The target was a TonB C-terminal domain-containing protein from an unclassified Gemmatimonadota bacterium, possibly just one domain of it. The site consisted mostly of loops, with a few strand residues alongside. All structures and outcomes here were computed, and none came from an assay.

Target sequence: MPITAGETAVLTVNLLVATPAGPTVGPCDQFGPAYNTDNICFDTRPIPLTPTFIPVGADAPVTPRPAILLIKVSRDGRTLEAKVFVGSNVATFNDAAVDMAKNLRWNPAQKNGEAVEAWVQWQFPPVRQ

Starting minibinder, 63 residues: MSRKELKKELKRLQLEFWKLIGEKNPKKYIPQQRKFVSELSNKEIKMVIKQMKILIDYYKKNQ

Backbone model:
């Protein structure tokens, strides 16, 4: 017996696209249709050329968690925008990750050998020193 | 270490890191990596090498 999948699918699609849990990050659909409306896709994700970790001290929680950022990377391999997607439980960690992200150098996203501007999801782990 | 040796070591570490985080064809990043490294002083290359070792160690221990 087919259920009226159209109505359920519409609600499910709207919830997935609009949910505050954040967009699914991928090669062509970084933040859902709104972020890739021009069909700007990549076949090579942006990848940092500089290290991406935040040192933590003895006053950090016993189990420090990383921050996951959403970062817009220019065709020249520079950060245009950085925002926290999933925050750390370590005090001031998220601000430090955003500051580091703004100074990162990247291999930019590529499509057919050409550099393109794109969003990427990137994890910034805590490292005890 | 000479500049040539420093550049070779950094490239080795970056390839290791890219493989560690799941890149199937990490050699595709080498042209931009060479351009980036060409802009660095020997002191800066030494610093990035040190930090890459820390980052790689983290991912190996937390797999």
């Amino acid at each position: 017996m087919p259920i009226t999948a159209g109505e359920t699918a519409v609600l499910t699609v709207n919830l997935l696209v609009a949910t505050p849990a954040g967009p699914t990050v991928g090669p062509c659909d970084q933040f859902g249709p709104a972020y890739n409306t021009d069909n700007i896709c990549f076949d090579t994700r942006p990848i940092p050329l500089t290290p991406t970790f935040i040192p933590v001290g003895a006053d950090a929680p016993v189990t420090p968690r990383p921050a996951i950022l959403l970062i817009k990377v220019s065709r020249d391999g520079r950060t245009l925008e950085a925002k926290v997607f999933v925050g750390s439980n370590v005090a001031t960690f998220n601000d430090a990750a955003v500051d580091m992200a703004k100074n990162l150098r990247w291999n930019p996203a590529q499509k057919n050998g050409e550099a393109v501007e794109a969003w990427v999801q990137w994890q910034f782990p805590p490292v005890r020193q | 270490m000479s500049r040539k040796e420093l550049k070779k070591e950094l490239k080795r570490l970056q390839l290791e890191f890219w493989k560690l985080i799941g890149e199937k064809n990490p050699k595709k990043y080498i042209p931009q990596q060479r351009k980036f490294v060409s802009e660095l002083s020997n002191k800066e290359i030494k610093m990035v090498i040190k930090q890459m070792k820390i980052l790689i160690d983290y991912y190996k221990k937390n797999q």

The binder's three helices gathered around the target's Ile47 to Phe53 loop, also reaching Arg45, Arg105 to Pro108, and Trp122 to Val127. Substitutions below always refer to the binder, and each trial was built on the running best, initially this starting design.

The first trial was Phe17Trp, and predicted binding deteriorated sharply. Phe17, in helix 1, had rested against the target's Trp122. The bigger indole may not have fitted there, but no reliable pose emerged to show it.

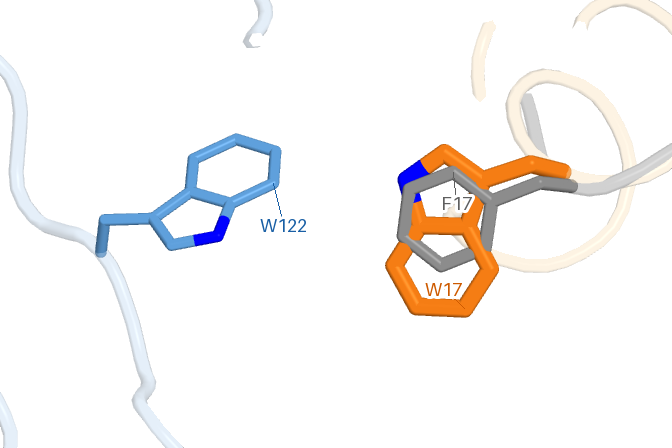
Phe17Trp overlaid on the earlier pose near target Trp122, with the old side chain gray, the new one orange and target residues blue. Here and below, any dashes link polar atoms that lie close in one sampled model; the description keeps to bonds found in a majority of the models.

For Leu55Arg, the modelled strength of binding shrank greatly. Leu55, in helix 3, had covered the target's Pro51 and Phe53. The variant found no dependable placement, perhaps because a long, charged side chain suited those rings poorly.

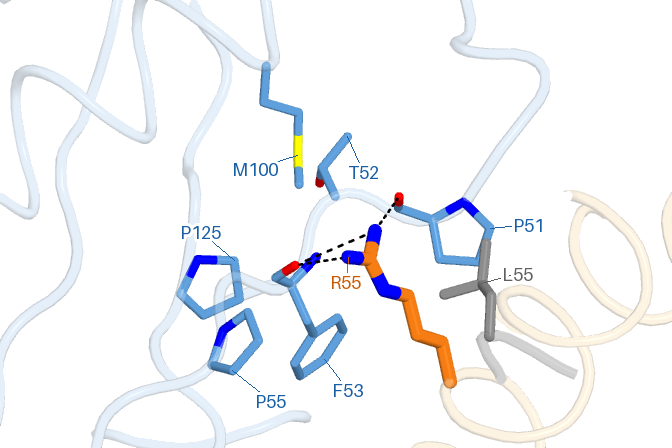
Leu55Arg with target Pro51, Thr52 and Phe53.

Binding under Glu23Leu was predicted to be badly impaired. Glu23, in the loop after helix 1, had formed a salt bridge with the target's Arg45 and touched Ile47. Leucine could offer nonpolar contact but no charge, which plausibly explained the loss.

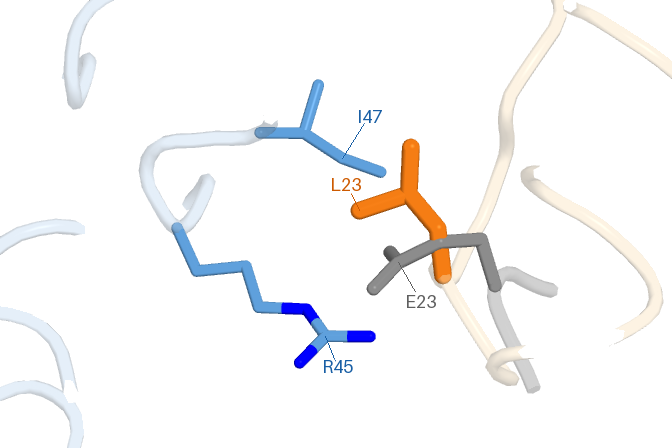
Glu23Leu overlaid on the earlier pose near target Arg45 and Ile47.

Versus the running best, Gln51Met with Ile54Glu was computed to bind far worse. Both helix 3 positions had touched the target's Phe53, with Gln51 also meeting Pro51 and Ile54 meeting Val127. A carboxylate on that greasy patch was the likelier culprit, though this trial could not separate the two.

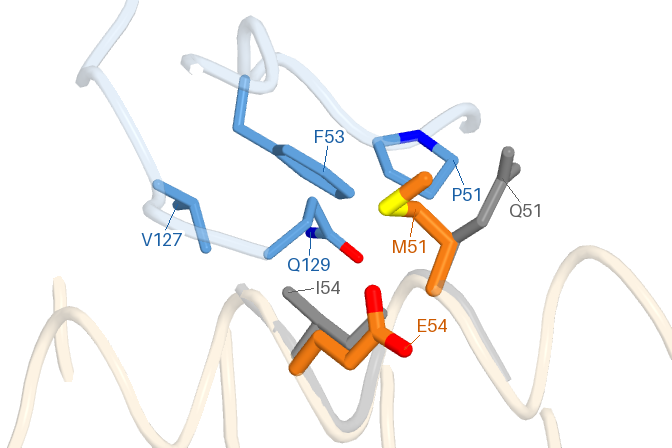
Gln51Met and Ile54Glu overlaid on the earlier pose near target Pro51, Phe53 and Val127.

Phe17Arg with Gln32Pro brought a large predicted loss. The first removed the ring beside the target's Trp122. The second replaced a contact with its Asn107 and Pro108, and proline could also have distorted helix 2. Either might have sufficed.

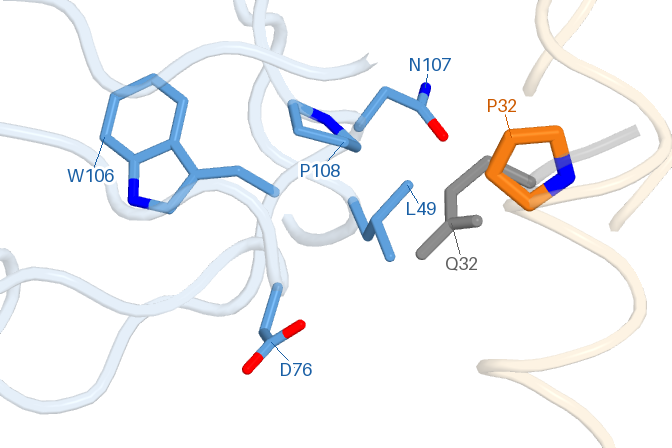
Gln32Pro with target Trp106, Asn107 and Pro108.

The takeaway for Phe36Ile was that modelled binding fell steeply. Phe36, in helix 2, had spanned the target's Leu49, Thr50 and Arg105. Isoleucine was still hydrophobic, so the missing ingredient was probably the ring's reach and flat face.

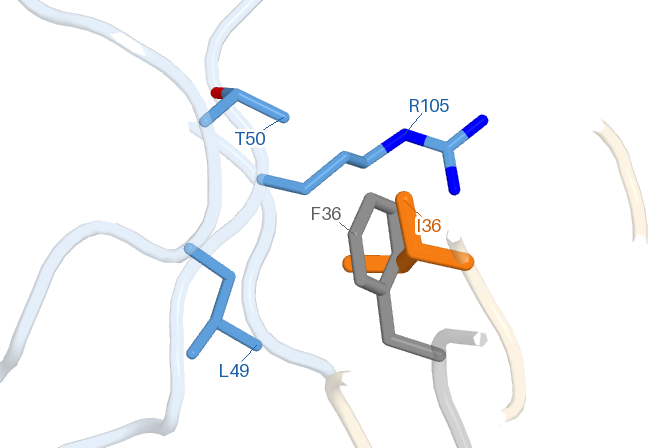
Phe36Ile with target Leu49, Thr50 and Arg105.

With Ile21Thr and Glu39His, predicted binding weakened drastically. Ile21 in helix 1 had leaned on the target's Trp122, while Glu39 in helix 2 had paired with its Arg105. Nonpolar surface and a negative charge went together, leaving the blame unassigned.

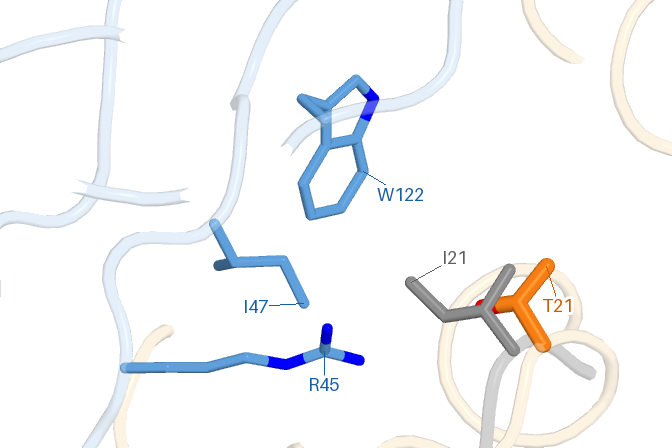
Ile21Thr overlaid on the earlier pose near target Ile47 and Trp122.

Under Phe36Gln, computed binding was severely impaired, and the pose became uncertain. A flexible amide apparently could not replace the ring against the target's Leu49, Thr50 and Arg105.

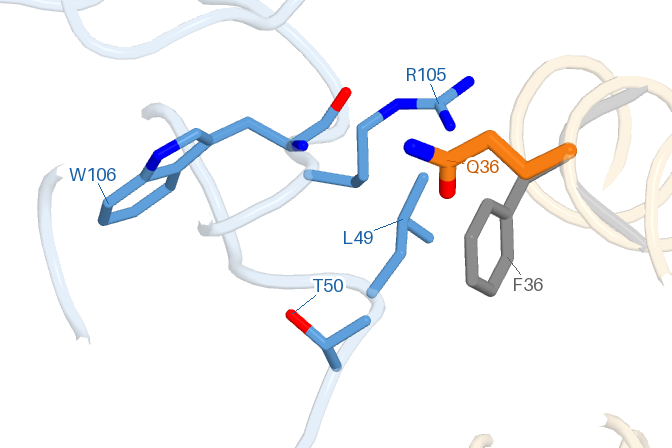
Phe36Gln overlaid on the earlier pose near target Leu49, Thr50 and Arg105.

Lys28Gln with Leu55Val was predicted to bind much worse than the running best. Lys28, in helix 2, had touched the target's Thr44. The shorter valine may have fallen short of its Pro51 and Phe53, but neither substitution was tested alone.

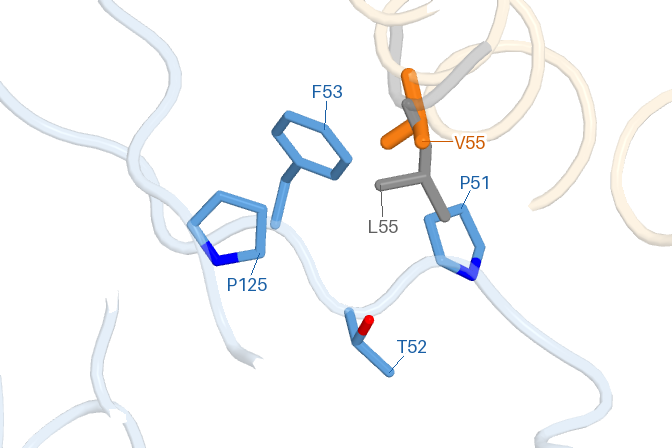
Leu55Val with target Pro51, Thr52 and Phe53.

The modelled consequence of Gln32Arg was a heavy loss. Gln32 had fitted against the target's Asn107 and Pro108. Arginine added length and positive charge near a surface already carrying Arg105, and either could have been unwelcome.

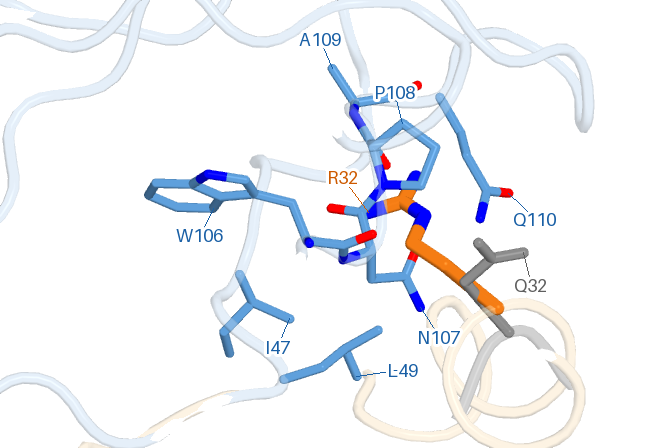
Gln32Arg overlaid on the earlier pose near target Asn107 and Pro108.

For Tyr29Asn, predicted binding deteriorated greatly. Tyr29, in helix 2, had lain against the target's Ile47 and Asn107, with a backbone hydrogen bond to the latter. Any ordinary side chain leaves that backbone available, so losing the ring's packing seemed the better explanation.

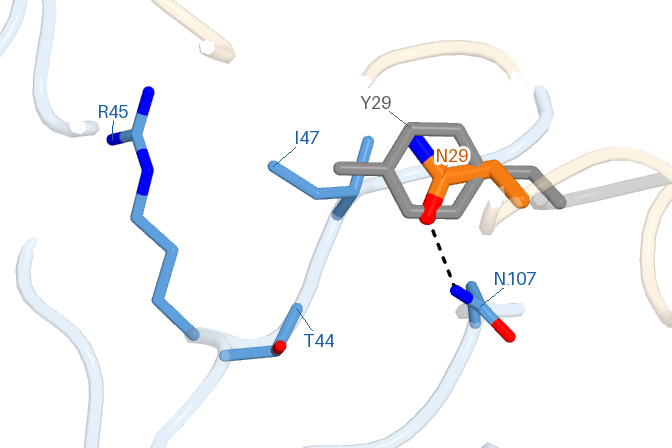
Tyr29Asn with target Ile47 and Asn107.

With Glu39His alone, the computed strength of binding shrank, and no trustworthy pose remained. Histidine, being mostly neutral, could not reproduce the salt bridge to the target's Arg105. The drop was milder than when Ile21Thr accompanied it, suggesting that the threonine had added damage.

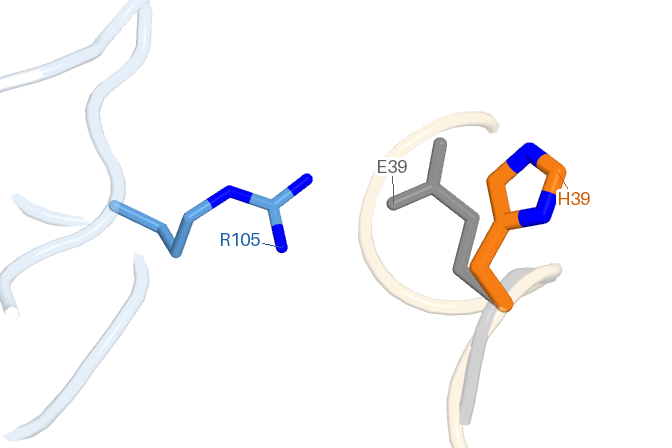
Glu39His overlaid on the earlier pose near target Arg105.

Under Phe36Tyr with Gln51Met, predicted binding was roughly preserved. Tyr36 kept the contacts with the target's Leu49, Thr50 and Arg105, and Met51 kept those with Pro51 and Phe53. This supported the need for a ring at 36 and pointed to Ile54Glu in the earlier pair. Neither substitution was carried forward.

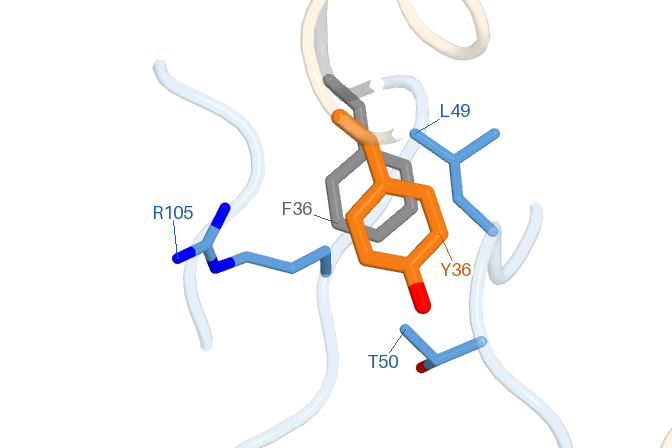
Phe36Tyr with target Leu49, Thr50 and Arg105.

Glu23His with Gln51Met was modelled to bind far worse than the running best. Methionine had just appeared tolerable beside the target's Pro51 and Phe53, so suspicion fell on histidine. Like leucine before it, it removed the charge facing the target's Arg45.

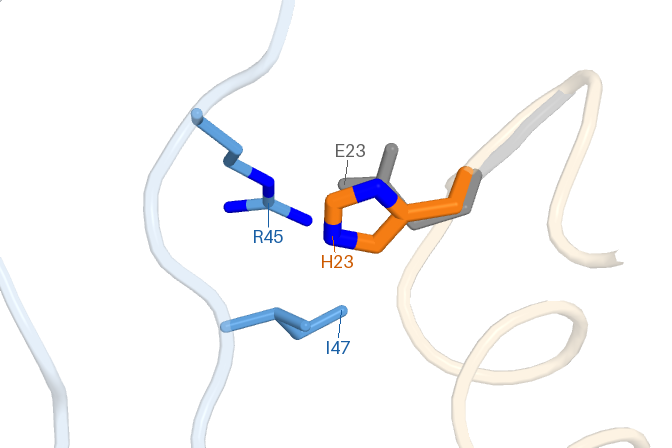
Glu23His overlaid on the earlier pose near target Arg45 and Ile47.

Leu55Gln produced a large predicted gain. Glutamine retained leucine's contacts with the target's Pro51 and Phe53 while adding hydrogen bonds to Thr52, including its backbone. Elsewhere, binder Trp18 gained a hydrogen bond to the backbone of target Pro48, and binder Val48 lost touch with target Pro51. A neutral amide of this length seemingly satisfied polar groups that leucine could not, without arginine's bulk and charge. This became the running best.

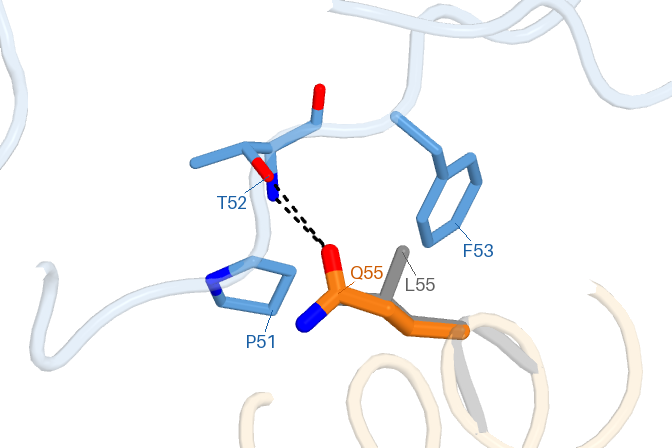
Leu55Gln with target Pro51, Thr52 and Phe53, the old binder overlaid on the new pose.

For Lys28Tyr with Tyr59Thr, the takeaway was a sharp decline in modelled binding. One put a bulky ring at the position that had touched the target's Thr44, and the other removed a helix 3 ring that had met its Pro125 in the starting design. Without a credible pose, the cause stayed unresolved.

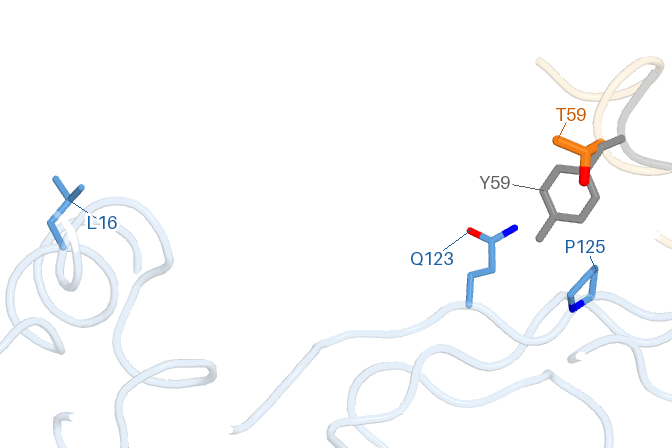
Tyr59Thr with target Gln123 and Pro125.

With Phe17Trp and Ile56Val, the predicted strength of binding grew. Phe17 had no steady target contact in the running best, whereas Trp17 reached the target's Pro48 and Trp122. Position 56, in helix 3, made no lasting contact before or after. Binder Met52 also picked up target Thr50, and Gln55 added a hydrogen bond to the backbone of target Phe53, while Lys28 left target Thr44. Since Phe17Trp had fared badly on the starting design, its fit presumably depended on Gln55, Val56 or both. The pair was carried forward.

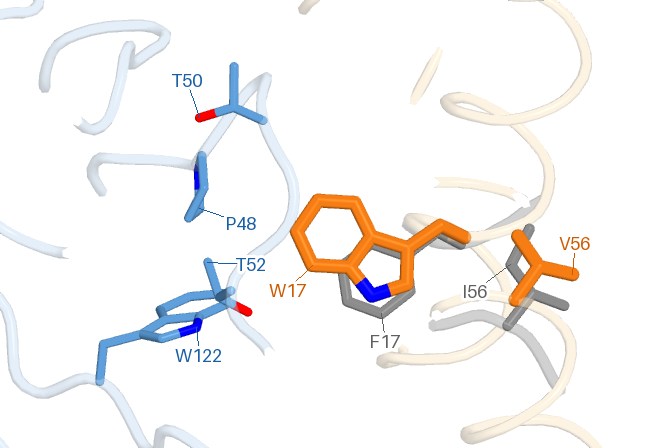
Phe17Trp and Ile56Val with target Pro48, Thr50, Thr52 and Trp122.

Under Ile54Val, computed binding held about steady. Ile54 had by then touched only the target's Phe53, and valine met both Phe53 and Val127. A smaller nonpolar side chain apparently sufficed, but it was not retained.

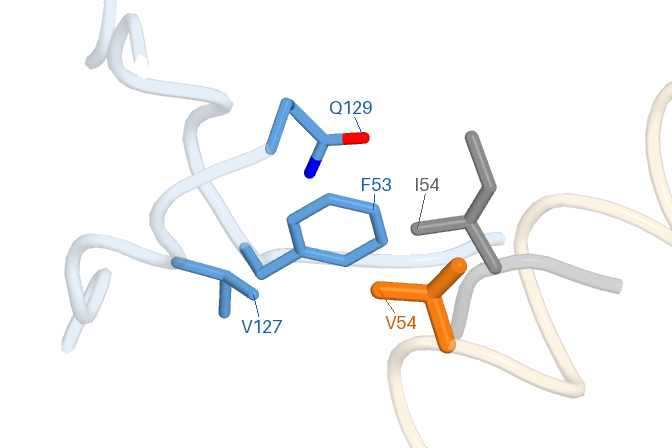
Ile54Val with target Phe53 and Val127.

Versus the running best, Phe36Asp was predicted to bind far worse, with no reliable pose. Aspartate might in principle have paired with the target's Arg105, but it gave up the ring covering Leu49 and Thr50, as isoleucine and glutamine had.

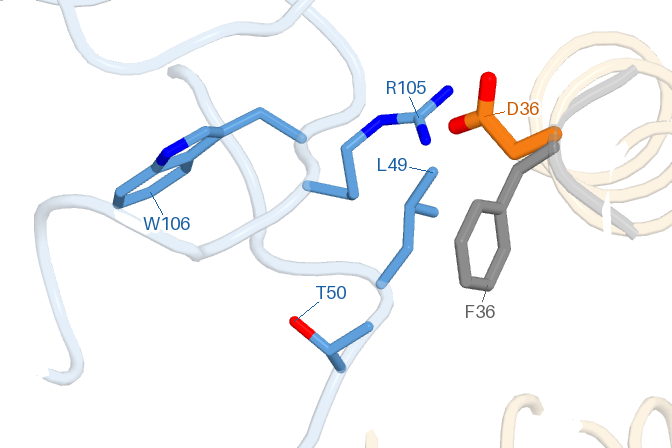
Phe36Asp overlaid on the earlier pose near target Leu49, Thr50 and Arg105.

The overall best design carried Phe17Trp, Leu55Gln and Ile56Val. It was predicted to bind far better than the start, with a confidently modelled interface.

Final sequence: MSRKELKKELKRLQLEWWKLIGEKNPKKYIPQQRKFVSELSNKEIKMVIKQMKIQVDYYKKNQ

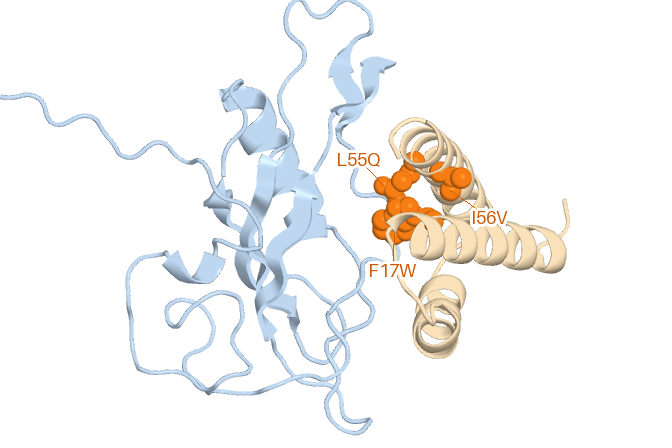
The final complex, with the target pale blue, the binder pale orange and side chains differing from the start as orange spheres.

The predictions favored a binder that both packed against and hydrogen-bonded to the target's Ile47 to Phe53 loop. The clearest gain came from Gln55, which covered target Pro51 and Phe53 while bonding to Thr52 and the neighboring backbone. Binder Gln14 and Trp18, never varied, bonded to the backbone of target Leu49 and Pro48.

Around that loop, the models preferred an aromatic ring at binder position 36 against target Leu49, Thr50 and Arg105, and Tyr29 against target Ile47 and Asn107. Trp17 suited the target's Pro48 and Trp122, but only alongside Gln55 and Val56. Nonpolar side chains appeared best at 21 and 54, with glutamine at 32 and either glutamine or methionine at 51. Acids were favored opposite the target's arginines: Glu23 facing Arg45, and Glu39 facing Arg105 and, in the final model, Arg78.

The changes the predictions argued against were removing either acid, dropping the ring at 29 or 36, and placing arginine at 32 or 55. Glutamate at 54 and proline at 32 also looked risky, though each was seen only in combination.